# Reading a nanobody interface with ribosomal protein uL24c

The target is uL24c, a protein of the large chloroplast ribosomal subunit in the red alga Porphyra purpurea. The site consists mostly of beta strands, with adjoining loops, and mixes lysines and glutamates with hydrophobic side chains.

Target sequence: MKSSLIKNTVNKKVKFKKGDLVQILSGSDKKKTGEIIAIIHKTSKVIVKGINLKVEASKDLSKKVETGEITKFEAPIHSSNVMLFSQKNNISSRF

Starting nanobody: EVQLVESGGGLVQAGGSLRLFCAASGFTFGDYSMAWLRQAPGKRREWVADIDRSGYTFYADSVKDRFTISRDNAKNTVSLQMNSLKPEDTAIYFCARAKDTVDDDGYVTRVRYGYWGQGTQVTVSS

Folding the sequences together gives this model.
């Protein structure tokens, strides 16, 4: 393993950072744009604001009943499904 | 104590419009995401729209392009403009507040809506 390429461990599939404006390449959100709000390096996924929205009812597992709470969130998408939205997506230009 | 008071509901013909209002008190209004939820008779409570602290808005697919959520942090109010109403929009509408001021922007943007008012009835007739 030590002789294996550091490139493989450093060549993480996530080449994006928080704040990058990206465009979605596939799926039901195709062509939408959004800002990266989180990066999950372990799975090469990103969370993009407003993209892949999910809604679920919360449940109190200790009481085995629904609490009535509703949770909305952006589910992660694989970073291969996004690209920087043009060359002007440099984070320094968006402040 | 957290208080959310909905108003503006009523009976309206299909294709019509209604504007709902929510007066909020008992907390620092500008710190929280706010939402509209709805519940039709015999159905589960449904998320309709929300608006975060920065004013970004999100909508359920079923209401997108017909409904507009807004907030006024100076007046501690949330509004829902509902256009092109359909009989399927008939429900009790609840104004809701997120449980927490922050989901850290760094990792997960889960917003848990755990407080809501008594609701206001919207009835859309054919």
């Amino acid at each position: 393993m030590k002789s294996s390429l550091i490139k493989n461990t450093v060549n993480k599939k996530v080449k994006f950072k928080k704040g990058d404006l990206v465009q979605i390449l596939s799926g039901s959100d195709k062509k939408k744009t959004g800002e990266i709000i989180a990066i999950i390096h372990k799975t090469s996924k990103v969370i993009v604001k407003g993209i892949n929205l999910k809604v679920e009812a919360s449940k109190d597992l200790s009481k085995k009943v629904e609490t009535g709470e509703i949770t909305k969130f952006e589910a992660p998408i694989h970073s291969s499904n996004v690209m920087l939205f043009s060359q002007k997506n440099n984070i320094s230009s968006r402040f | 104590e957290v208080q959310l008071v909905e108003s503006g509901g009523g009976l309206v013909q299909a294709g019509g419009s209604l504007r709902l209002f929510c007066a909020a008190s008992g907390f620092t209004f500008g710190d929280y995401s706010m939402a509209w939820l709805r519940q039709a008779p015999g159905k589960r409570r449904e998320w309709v729209a929300d608006i975060d602290r920065s004013g970004y808005t999100f909508y359920a697919d079923s209401v997108k392009d017909r409904f507009t959520i807004s907030r006024d942090n100076a007046k501690n109010t949330v509004s829902l403009q509902m256009n092109s109403l359909k009989p399927e929009d008939t429900a009790i509408y609840f104004c809701a507040r997120a449980k927490d001021t922050v989901d850290d922007d760094g990792y997960v943007t889960r917003v848990r809506y755990g407080y809501w008012g008594q609701g206001t009835q919207v009835t859309v007739s054919s």

Every structure and binding effect here is a computed estimate, plausible but unmeasured. Residues are numbered sequentially along each chain, without an antibody numbering scheme.

At the start, Val111 and Tyr113 in the binder's third variable loop, CDR3, form backbone hydrogen bonds with target Lys72 and Ile70. The binder's framework also participates: Leu37 and Arg45 rest against target Ile70, and Trp47 against target Val55 and Lys72. Each round modifies the incumbent, the best design so far.

## Round 1: glycine 106 to glutamine, arginine 110 to methionine, arginine 112 to histidine

In CDR3, Gly106 has no steady contact. Arg110 forms a salt bridge with target Glu56 and lies against Thr71 and Phe73, while Arg112 touches target Thr71.

The variant ranks about level, so the starting design stays. Met110 keeps the packing without the salt bridge, and His112 hydrogen-bonds to target Ser58, Glu69 and Thr71. Gains and losses may cancel.

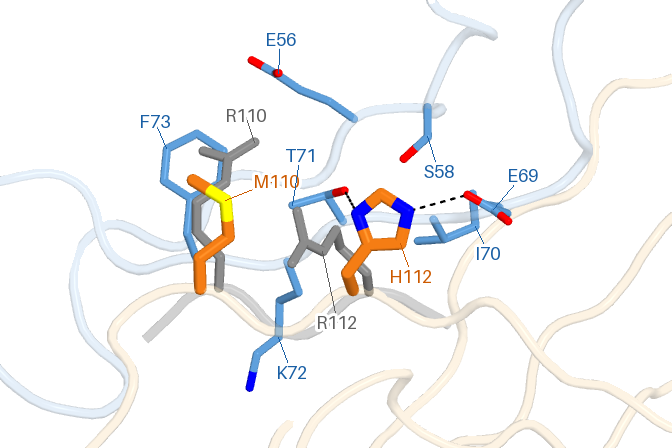
Arginine 110 to methionine and arginine 112 to histidine near target Glu56, Glu69 and Thr71, with old side chains gray, new ones orange and target residues blue. Only one of the repeated predictions is pictured each time, with dashes for its possible hydrogen bonds; the description keeps to bonds found in a majority of the models.

## Round 2: phenylalanine 58 to asparagine

Phe58, in CDR2, covers target Lys49, Gly50 and Leu53.

The substitution is predicted to strengthen binding slightly and is kept. Asn58 touches only Leu53, so added contact cannot explain the gain. Perhaps a ring is too bulky for this spot.

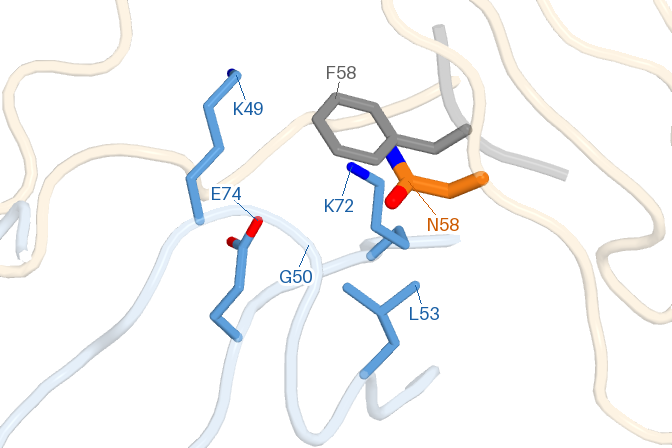
Phenylalanine 58 to asparagine beside target Lys49, Gly50 and Leu53.

## Round 3: glycine 30 to serine, tyrosine 56 to phenylalanine

Gly30 in CDR1 has no lasting target partner, while Tyr56 in CDR2 leans on target Lys49 and Gly50.

This pair ranks better and enters the incumbent. Ser30 makes no steady contact, and Phe56 keeps tyrosine's partners. Removing the hydroxyl might make the ring easier to bury, or serine might stiffen its loop, but the contacts cannot decide between them.

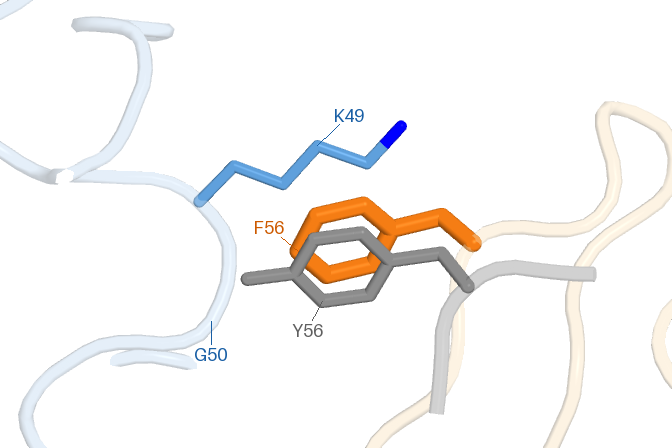
Tyrosine 56 to phenylalanine against target Lys49 and Gly50.

## Round 4: asparagine 58 to leucine

The binder's Asn58 touches just Leu53 on the target.

With leucine, the design is expected to be a weaker binder, so asparagine stays. Leu58 reaches target Gly50 and Lys72 as well as Leu53. As with phenylalanine, broader contact accompanies a poorer result, which suggests crowding.

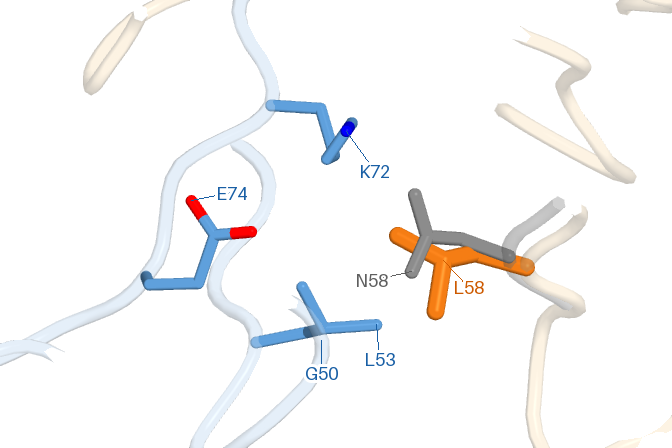
Asparagine 58 to leucine among target Gly50, Leu53 and Lys72.

## Round 5: tyrosine 113 to phenylalanine

Tyr113 in CDR3 pairs its backbone with that of target Ile70.

Predicted binding is essentially unchanged, and the incumbent stands. Phe113 preserves the hydrogen bond, which uses only main-chain atoms, so the hydroxyl appears dispensable.

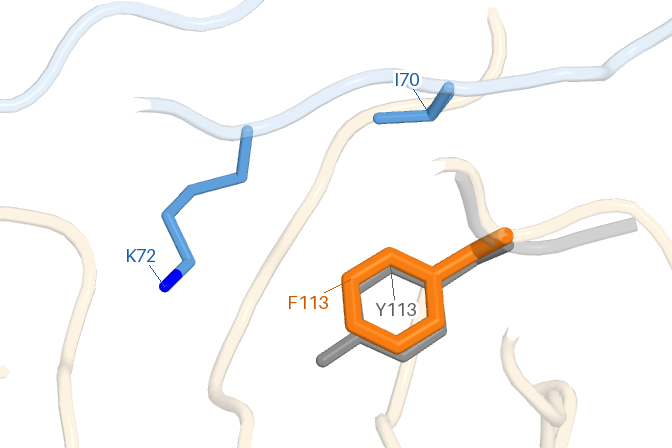
Tyrosine 113 to phenylalanine near target Ile70 and Lys72.

## Round 6: asparagine 58 to valine, aspartate 103 to lysine

Asn58 sits against target Leu53, and Asp103 in CDR3 has no regular partner.

The design ranks much the same, and neither substitution is kept. Val58 touches target Gly50 and Leu53, while Lys103 stays unengaged. Compact valine may fit where leucine does not, although the accompanying change could mask a cost.

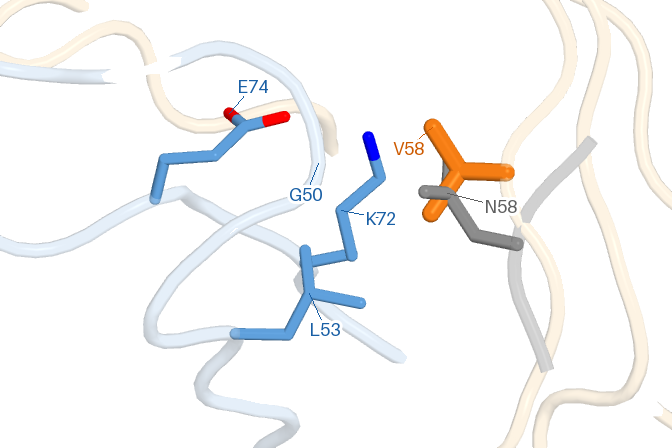
Asparagine 58 to valine beside target Gly50 and Leu53.

## Round 7: glycine 114 to histidine

Gly114 in CDR3 only grazes target Glu69.

The substitution is predicted to leave the complex about as stable and is set aside. His114 hydrogen-bonds to Glu69, but the binder's Lys99 loses its salt bridge to that residue. One partner seems simply to replace another.

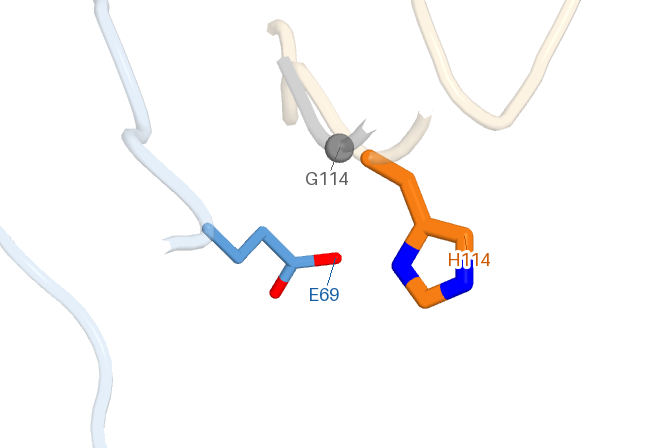
Glycine 114 to histidine next to target Glu69.

## Round 8: arginine 53 to aspartate, threonine 101 to valine, aspartate 103 to arginine

Arg53 lies in CDR2, and Thr101 and Asp103 in CDR3. None consistently touches the target.

Together the substitutions rank slightly better and are carried forward. The new residues also lack steady contacts, but the binder's Arg112 shifts from target Thr71 to a salt bridge with Glu69. An indirect effect on loop shape is plausible, with no single substitution identifiable as the cause.

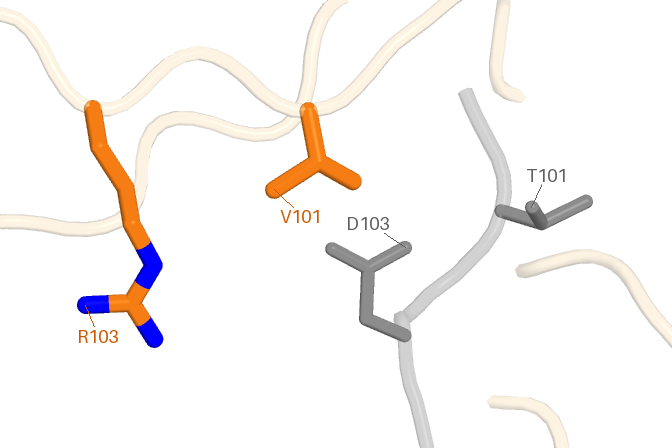
Aspartate 103 to arginine and threonine 101 to valine, with the old binder overlaid on the new pose and no target residue near enough to draw.

## Round 9: phenylalanine 56 to glutamine, tyrosine 107 to isoleucine, arginine 110 to threonine

Phe56 rests on target Lys49 and Gly50. In CDR3, Tyr107 meets target Ile39 and Ile40, and Arg110 meets target Thr71 and Phe73.

The combination ranks far worse and is dropped. The nanobody cannot be placed reliably, so there are no new contacts to read. Shrinking several large side chains may remove needed packing surface, but the blame cannot be divided.

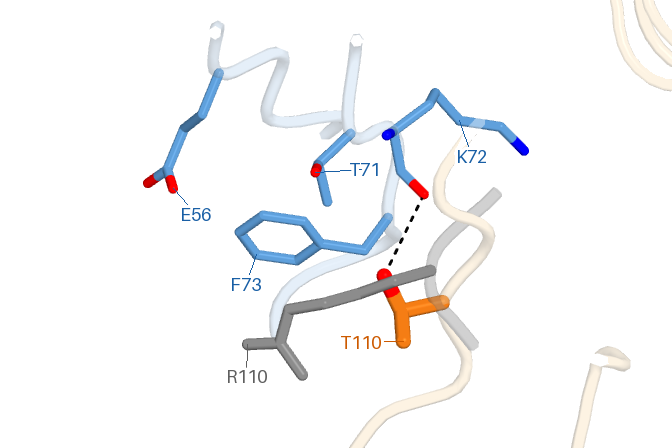
Arginine 110 to threonine with target Glu56, Thr71 and Phe73.

## Round 10: serine 33 to tyrosine

Ser33 in CDR1 makes no persistent contact.

Tyrosine is predicted to stabilize the complex slightly and joins the incumbent. It merely brushes target Lys49, but in CDR3, Asp104 and Asp105 gain salt bridges to target Lys18, and Tyr107 settles against that lysine. The benefit may come from this rearrangement, even though the binder's Val108 leaves target Phe73 and Pro76.

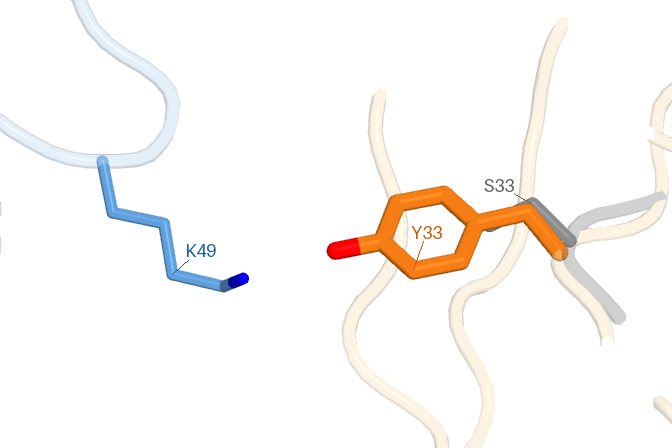
Serine 33 to tyrosine near target Lys49.

## Round 11: phenylalanine 56 to glutamate, asparagine 58 to tyrosine, tyrosine 113 to threonine

Phe56 contacts target Lys49 and Gly50, Asn58 contacts target Leu53, and Tyr113 bonds to the backbone of target Ile70.

This design is expected to be a far weaker binder and is discarded. No dependable arrangement of the complex emerges. Lost rings at 56 and 113, or added bulk at 58, could each contribute.

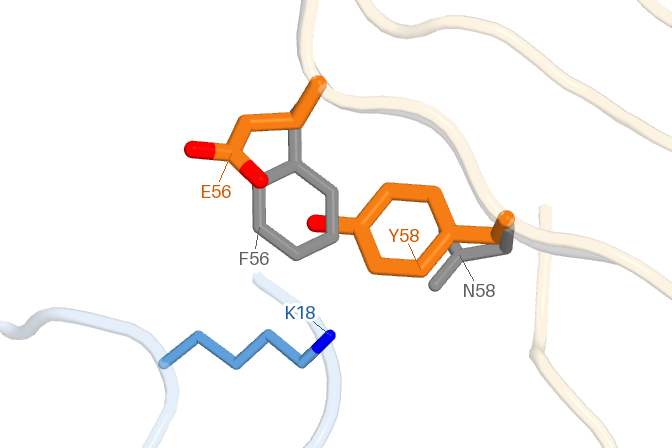
Asparagine 58 to tyrosine and phenylalanine 56 to glutamate, with the old binder overlaid on the new pose and target Lys18 drawn.

## Round 12: aspartate 104 to isoleucine, aspartate 105 to glycine

These CDR3 aspartates form salt bridges with target Lys18, and Asp105 also packs against it.

Predicted binding weakens slightly, so the aspartates remain. Ile104 skims target Ile37 and Ala38, Gly105 scarcely reaches Lys18, and the binder's Tyr107 loses its contact with that lysine. Lost charge pairing is the likely cost.

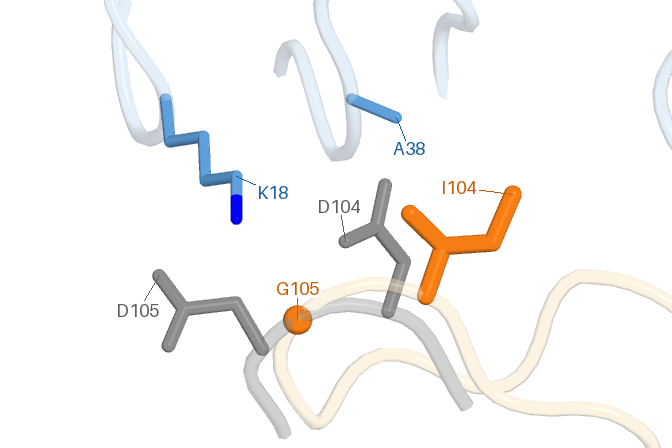
Aspartate 104 to isoleucine and aspartate 105 to glycine near target Lys18 and Ala38.

## Round 13: aspartate 104 to glutamine

Here Asp104, a salt-bridge partner of target Lys18, changes alone.

The variant ranks worse and is not kept. Neutral Gln104 finds no steady partner, and the binder's Tyr107 trades packing on target Lys18 for Glu35, suggesting that the negative charge matters. The contacts do not clearly explain why the previous double substitution costs less, though isoleucine's faint hydrophobic contacts might compensate.

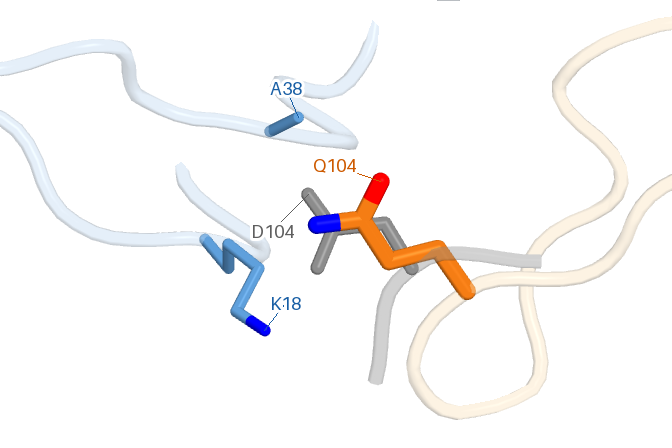
Aspartate 104 to glutamine near target Lys18 and Ala38.

## Round 14: phenylalanine 56 to tyrosine, asparagine 58 to phenylalanine

Phe56 lies on target Lys49 and Gly50, and Asn58 on target Leu53. Both return to their starting identities.

The reversal is predicted to destabilize the complex, and the incumbent holds. Phe58 again spans Lys49, Gly50 and Leu53, while Tyr56 loses steady contact. Salt bridges from binder Asp52 to target Lys49 and from binder Asp105 to target Lys18 disappear. The rings may be competing for the same patch.

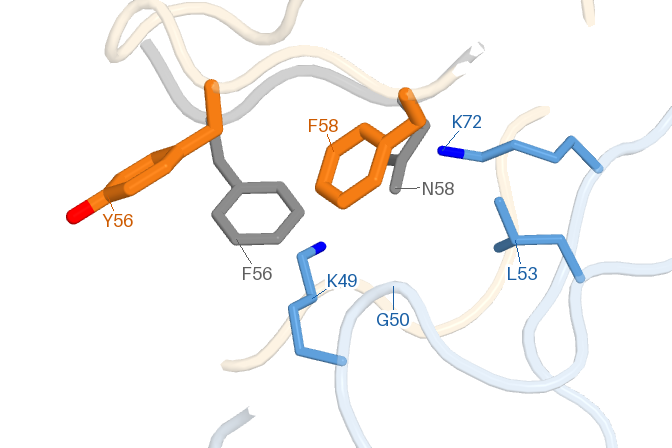
Asparagine 58 to phenylalanine and phenylalanine 56 to tyrosine around target Lys49, Gly50 and Leu53.

## What this target wants

The best design is the incumbent from round 10: EVQLVESGGGLVQAGGSLRLFCAASGFTFSDYYMAWLRQAPGKRREWVADIDDSGFTNYADSVKDRFTISRDNAKNTVSLQMNSLKPEDTAIYFCARAKDVVRDDGYVTRVRYGYWGQGTQVTVSS

It carries Ser30, Tyr33, Asp53, Phe56, Asn58, Val101 and Arg103. It ranks far better than the start, although its predicted interface is only moderately confident.

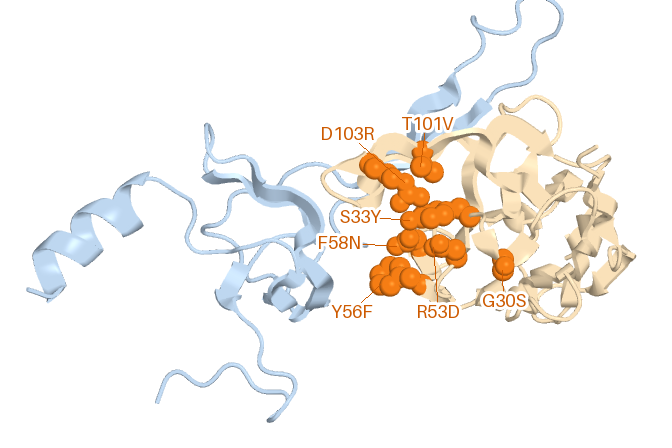
The final complex, with the target pale blue, the binder pale orange and side chains that differ from the start as orange spheres.

The predictions favor a binder that pairs its backbone at 111 and 113 with target Lys72 and Ile70, supported by hydrophobic framework side chains at 37, 47 and 116. Complementary charges surround this core: binder Asp50 and Asp52 meet target Lys72 and Lys49, and binder Arg44, Lys99, Arg110 and Arg112 meet target glutamates. Many of these positions are never varied, so their importance is inferred from the structure.

Among the varied positions, the predictions favor phenylalanine at 56 beside a compact residue such as asparagine at 58, tyrosine at 33, and acidic side chains facing target Lys18, most clearly at 104. They disfavor leucine or a ring at 58, neutralizing 104, and shrinking 56, 107 and 110 together.